# Design review: a minibinder against a pre-crRNA processing endonuclease

The target was a pre-crRNA processing endonuclease from Eubacteriales.

Target sequence: MEGVSSVPKEVVVDVFGNFACFTKPYAKVERVSYDVPTPSACRGILEAIYCKPVEFYYQIKRIEVMKPVRYFSMKRNEVYQKSADANPIVVDEKRTQRNTVYLRDVYYRIHADIVKFPTCDSRVTEASLQAQFNRRINNGKCFHQPFFGMKECMAFFSPPDENVHPIKESRNLGIMLYDNFDIRTIVPLNTKTHEGKICRTFFDAVMQNGTIVVPEYDSGEVWKIDVQSVV

Starting binder: SEPERLVRAVMKLYVLYVEGRYAKGENGEDEDLKLADRLIEKAREAKEYLRRGDYGKVDVDELREAIRTLRRLASKYVSDDEIDAVLNQ

The predicted pose of the binder on its target:
Amino acid sequence: MEGVSSVPKEVVVDVFGNFACFTKPYAKVERVSYDVPTPSACRGILEAIYCKPVEFYYQIKRIEVMKPVRYFSMKRNEVYQKSADANPIVVDEKRTQRNTVYLRDVYYRIHADIVKFPTCDSRVTEASLQAQFNRRINNGKCFHQPFFGMKECMAFFSPPDENVHPIKESRNLGIMLYDNFDIRTIVPLNTKTHEGKICRTFFDAVMQNGTIVVPEYDSGEVWKIDVQSVV
Amino acid sequence: SEPERLVRAVMKLYVLYVEGRYAKGENGEDEDLKLADRLIEKAREAKEYLRRGDYGKVDVDELREAIRTLRRLASKYVSDDEIDAVLNQ
């Protein structure tokens, strides 16, 4: 009998910040955040902390919402209001104004599995990758500043705080973006872009007592749907 | 199974409609979106019955009608070939 298959190693991190905007992929006319982080946004945060793109990928497993969902909206064209030119805000009434809807005062706990690529060097173990991730969050180290959807929405991180618990709220979140890329694809180290590799996937998301269970990428709960703009 | 395939079809068509609508800049709520939202709720209910093993509670005819309606809505934004490609995954 073959031995028991390896069990993926879980990483857990607390992430928090003042603002978030998890923009819907086709909402170019109006910027509206999803109510919670997408699995894609969570993967981006984890990769900003630690990423070995030819050794492993993250499978997001669970997203816990630790603070109430609260919104903040702002009109995009407020910068056009310049009192020095004696131009009142009324001068800009003829242009189309757009609201950007952000989340504010956010705190999440991200649970993910480290999954080795089949072609990964056999000397690299999930346990060693997990240990390196844990060392990085314990020391506040990251490759790049993580962010919540938009780069202006800085995401800070820490090891999970056992005194912080998910909110008790439950809601149907609706259909959410899962990811823009095939998470199982090795990105060659010399590649500077993901062009030609866009593969949008979606899932039906539910939050129960602050917790979103993320389906496995390969499950039937994750749908490949790629709507293109008309020329 | 057939009911599971129908539920998946409703959900896929809903995403095609909503995302196609957003891609064209139609972000407001109207009667078509309200209808689509009601239809996706029927699929969510059916999905829960299937998860529990309550197969007899799934209204297959209702799911088939939801598919026809959502396909009509999505076709305003997405070609029939693109719709078929998504449904045949």

Nothing here was measured: the structures were computed, and every judgment about binding was inferred from them.

## The end of helix 1 and the target's Ile175 patch

The first candidate put methionine in place of Ala23, a helix 1 residue that rested against the target's Tyr26. Predicted affinity rose, and this design became the reference. The binder shifted, setting Met23 against target Val227. Binder Glu19, Ile40 and Glu48 gained contacts with target Arg200, Ile175 and Asn172, respectively, while binder Gln89 lost its packing against target Lys224. The benefit may have come from the new pose as much as from methionine itself.

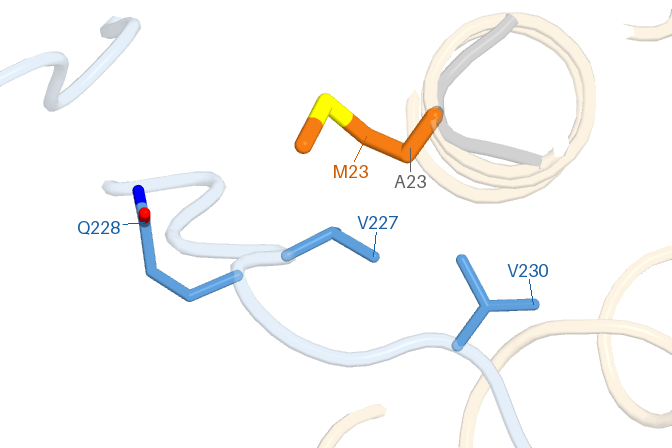
Methionine (orange) in place of Ala23 (gray), with target Val227, Gln228 and Val230 (blue) and the old binder laid onto the new pose. In every panel, a dashed line is a polar contact in that particular model; the text counts only contacts that most of the models share.

Two helix 2 substitutions came together: arginine in place of Ile40, which lay against target Ile175, and methionine in place of Arg51, which grazed target Asn172. The candidate was predicted to bind far worse and could not be placed reliably on the target. A charge beside hydrophobic Ile175 was a plausible cause, but neither substitution was tried alone.

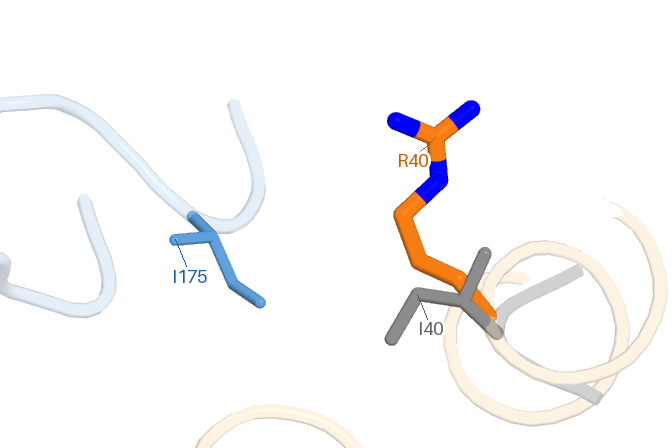
Arginine in place of Ile40, with target Ile175.

Glutamate was tried in place of Met11, which reached from helix 1 to the target's Ile175, Asp204 and Trp223. Predicted affinity fell steeply, and no dependable binding arrangement emerged. Glutamate probably covered the two hydrophobic side chains poorly while bringing a like charge close to Asp204.

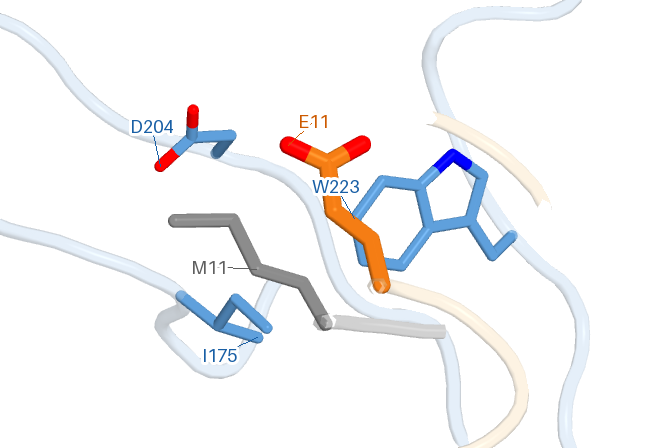
Glutamate in place of Met11, with target Ile175, Asp204 and Trp223.

## Polar side chains around the interface

Alanine in place of Glu48 altered a helix 2 residue that hydrogen-bonded to target Asn172. This candidate was expected to be a weaker binder than the reference. Ala48 made no lasting contact, and binder Glu19 came away from target Ile225. Losing the hydrogen bond likely accounted for part of the decline.

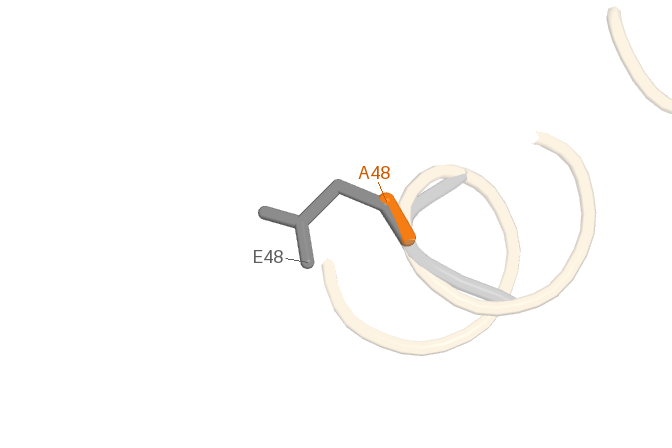
Alanine in place of Glu48, with the old binder laid onto the new pose.

At the binder's C-terminus, serine went in place of Gln89, which hydrogen-bonded to the backbone of target Lys224. The result was predicted to bind much worse, and its placement was uncertain. Serine may have been too short to reach that backbone, though no reliable structure could confirm this.

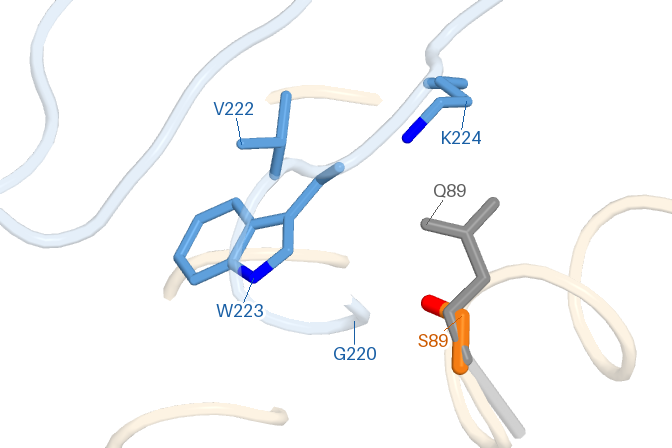
Serine in place of Gln89, laid onto the earlier pose, with target Val222, Trp223 and Lys224.

The next candidate carried glutamate in place of Lys24, a helix 1 residue that leaned on target Val230. Predicted affinity dropped sharply, leaving the reference unchanged. There was no trustworthy pose to inspect, but lysine's longer hydrocarbon stem may have suited valine better, or its positive charge may have mattered.

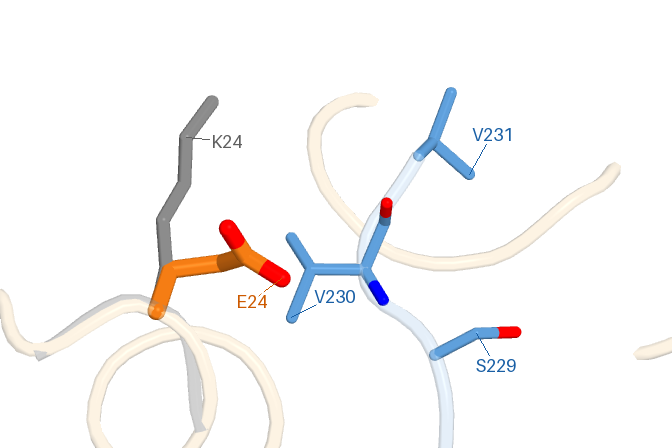
Glutamate in place of Lys24, laid onto the earlier pose, with target Ser229, Val230 and Val231.

## Helix 1 between the target's Tyr26 and Val227

Serine was introduced in place of Glu19, which touched target Tyr26, Phe202 and Ile225, hydrogen-bonded to that tyrosine and formed a salt bridge with target Arg200. The candidate was predicted to bind better and became the reference. Ser19 sat against target Tyr26 and Val227. Binder Lys12, Tyr22 and Gln89 gained packing with target Ile225, Tyr26 and Lys224, respectively, although binder Val18 left Tyr26. A smaller side chain apparently let the helix settle in a way that outweighed the lost salt bridge.

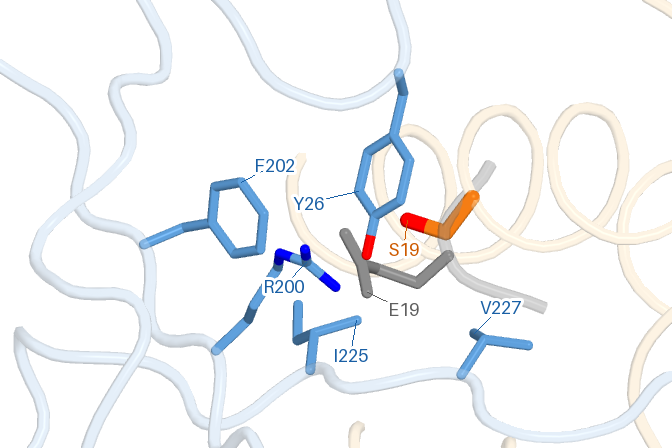
Serine in place of Glu19, with target Tyr26, Arg200, Phe202, Ile225 and Val227.

One position along, aspartate went in place of Gly20, which only brushed target Val227 and Val230. A much weaker binder was expected. Asp20 formed a salt bridge with target Arg200 but lay near the like charge of target Asp226. Binder Val18 regained target Tyr26, yet Ser19 and Met23 lost target Val227, and Lys12 lost target Ile225. Added bulk, repulsion or both probably pushed the helix and the target loop apart.

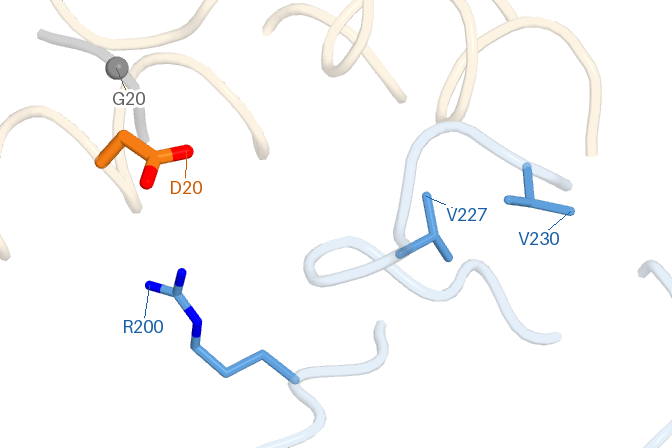
Aspartate in place of Gly20, with target Arg200, Val227 and Val230.

Another candidate combined alanine in place of Met23, which contacted target Val227, with glutamate in place of Asp37, a helix 2 residue without a steady target partner. Predicted affinity rose, and both substitutions entered the reference. Ala23 still reached Val227, Glu37 made no consistent contact, and binder Val18 returned to target Tyr26. Methionine's length seemed unnecessary in this pose, but the contacts did not reveal which substitution helped.

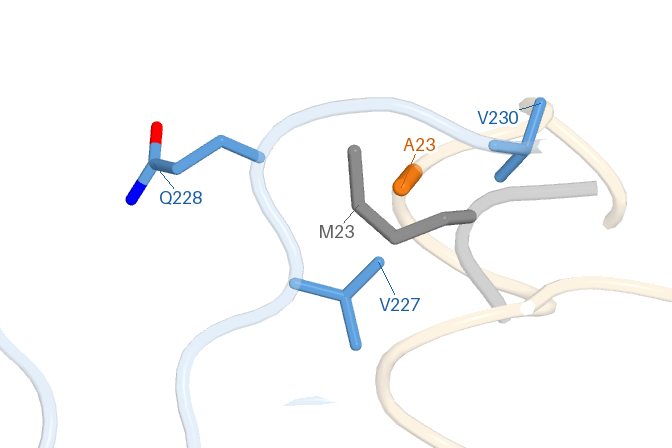
Alanine in place of Met23, with target Val227, Gln228 and Val230.

Arginine in place of Met11 was paired with glutamate in place of Ser19. The methionine had covered target Ile175, Asp204 and Trp223, and the serine had met target Tyr26 and Val227. This design was predicted to bind far worse, and no credible complex was obtained. It undid an earlier favorable substitution and put a charge on a largely hydrophobic patch, so either change could have contributed.

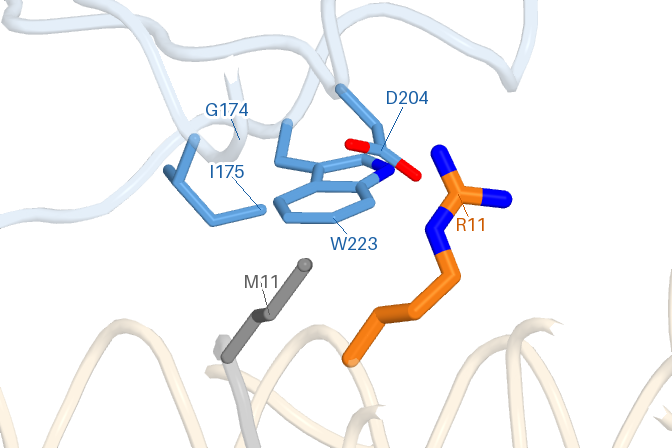
Arginine in place of Met11, with target Ile175, Asp204 and Trp223.

## The target's C-terminal loop

Methionine was tried in place of Lys24, the binder residue lying against target Val230. Predicted affinity fell a long way. Met24 kept that contact, but binder Tyr77 lost both its packing with Val230 and its backbone hydrogen bond to target Val231. Since glutamate had also fared badly here, lysine's positive charge may have helped organize this region in a way that hydrophobic contact alone could not.

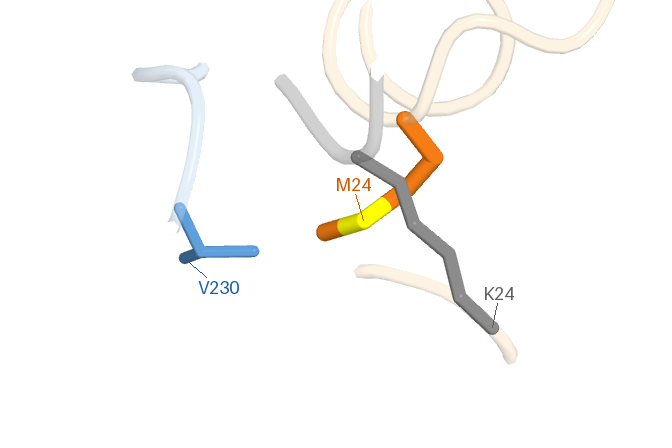
Methionine in place of Lys24, with target Val230.

In the binder loop after helix 3, tryptophan went in place of Val78, which touched target Val227. The candidate was expected to be a far weaker binder, and the reference stood. Trp78 spread across target Ile225, Asp226, Ser229 and Val230, while binder Ala23 reached Val230 and binder Lys24 hydrogen-bonded to the backbone of target Val231. However, binder Ser19 and Ala23 lost Val227, and binder Lys12 lost Ile225. The large ring likely made its contacts by displacing the target loop from helix 1.

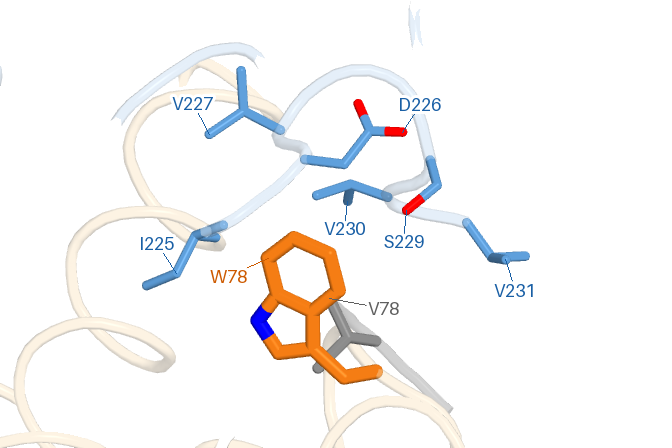
Tryptophan in place of Val78, with target Ile225, Asp226, Val227, Ser229 and Val230.

## The hydrophobic face of helix 1

Leucine in place of Val18 lengthened a side chain that met target Tyr26. This design was predicted to bind better and was adopted as the reference. Leu18 kept the same partner, and no other contact clearly changed. It may have covered the aromatic ring more fully, although the contacts alone did not explain the gain.

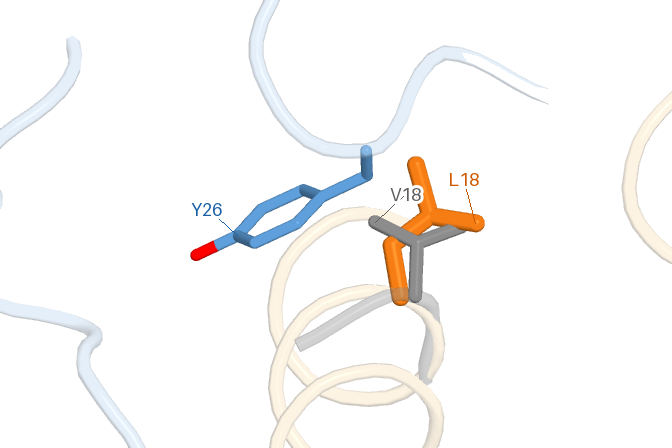
Leucine in place of Val18, with target Tyr26.

Arginine in place of Met11 was then combined with alanine in place of Glu48. The former position contacted target Ile175, Asp204 and Trp223, and the latter hydrogen-bonded to target Asn172. Predicted affinity fell greatly, with no reliable pose. Ala48 alone had cost less in an earlier reference, which suggested that arginine added to the damage, though it was never tested by itself.

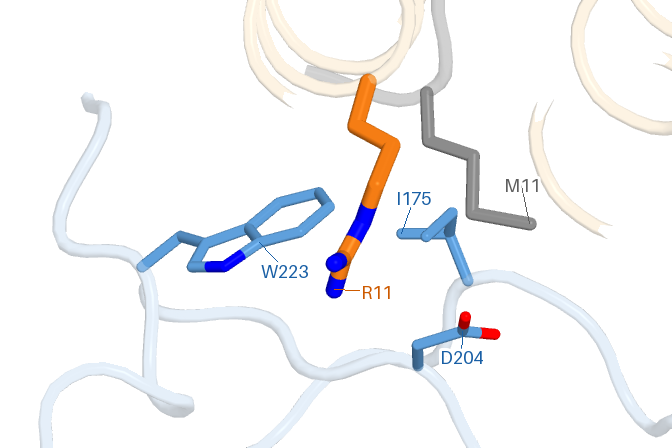
Arginine in place of Met11, shown with target Ile175, Asp204 and Trp223.

Glycine was put in place of Leu16, which nestled against target Ile225. The candidate was predicted to bind much worse. Gly16 scarcely reached Ile225, and binder Lys12, Ser19 and Lys24 lost target Ile225, Val227 and Val230, respectively. Removing the side chain probably cost hydrophobic packing, and glycine's flexibility may also have loosened the helix.

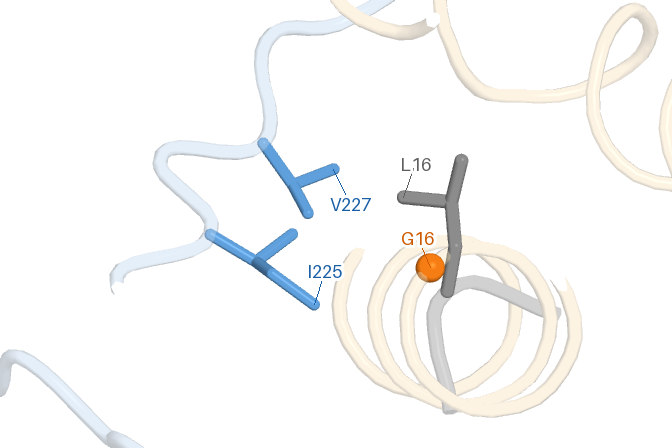
Glycine in place of Leu16, with target Ile225 and Val227.

## The interface as a whole

The best design was the reference that introduced Leu18: SEPERLVRAVMKLYVLYLSGRYAKGENGEDEDLKLAERLIEKAREAKEYLRRGDYGKVDVDELREAIRTLRRLASKYVSDDEIDAVLNQ

It carried leucine in place of Val18, serine in place of Glu19 and glutamate in place of Asp37, with position 23 back at alanine. It was predicted to bind far better than the starting design, and its interface was modelled with confidence. In that model, binder Ser19 hydrogen-bonded to the backbone of target Val227, and binder Glu37 formed a salt bridge with target Lys28 that had not been evident when it was introduced.

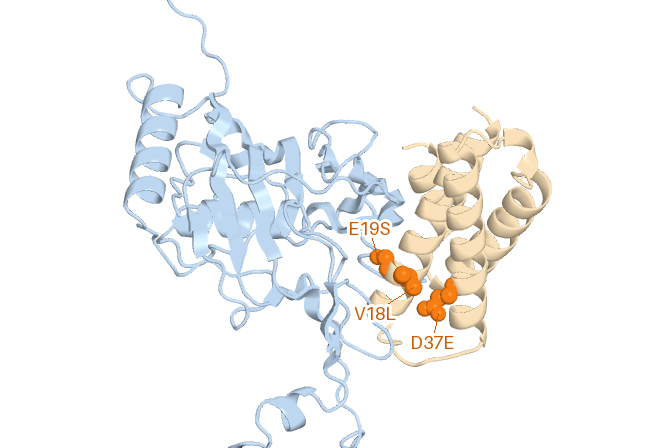
The final complex, with the target pale blue, the binder pale orange and side chains that differ from the start as orange spheres.

The predictions favored a hydrophobic face on binder helix 1: Met11 against target Ile175 and Trp223, Val15 against target Ile175, Phe202 and Ile225, Leu16 against target Ile225, and Leu18 and Tyr22 against target Tyr26. Near target Val227 they favored compact binder residues, with serine at 19, glycine at 20 and valine at 78, while alanine sufficed at 23. Around this core they preferred lysine at 24, which with binder Tyr77 flanked target Val230, and the long polar binder residues Glu48 and Gln89, hydrogen-bonded to target Asn172 and the Lys224 backbone.

The predictions disfavored glutamate at binder position 11 and, on the evidence of paired substitutions only, arginine at 11 or 40. They also disfavored glycine at 16, losing the positive charge at 24, and shortening 48 or 89. Neither a new salt bridge nor a large aromatic contact raised predicted affinity when it cost helix 1 contacts with the target's Ile225 and Val227.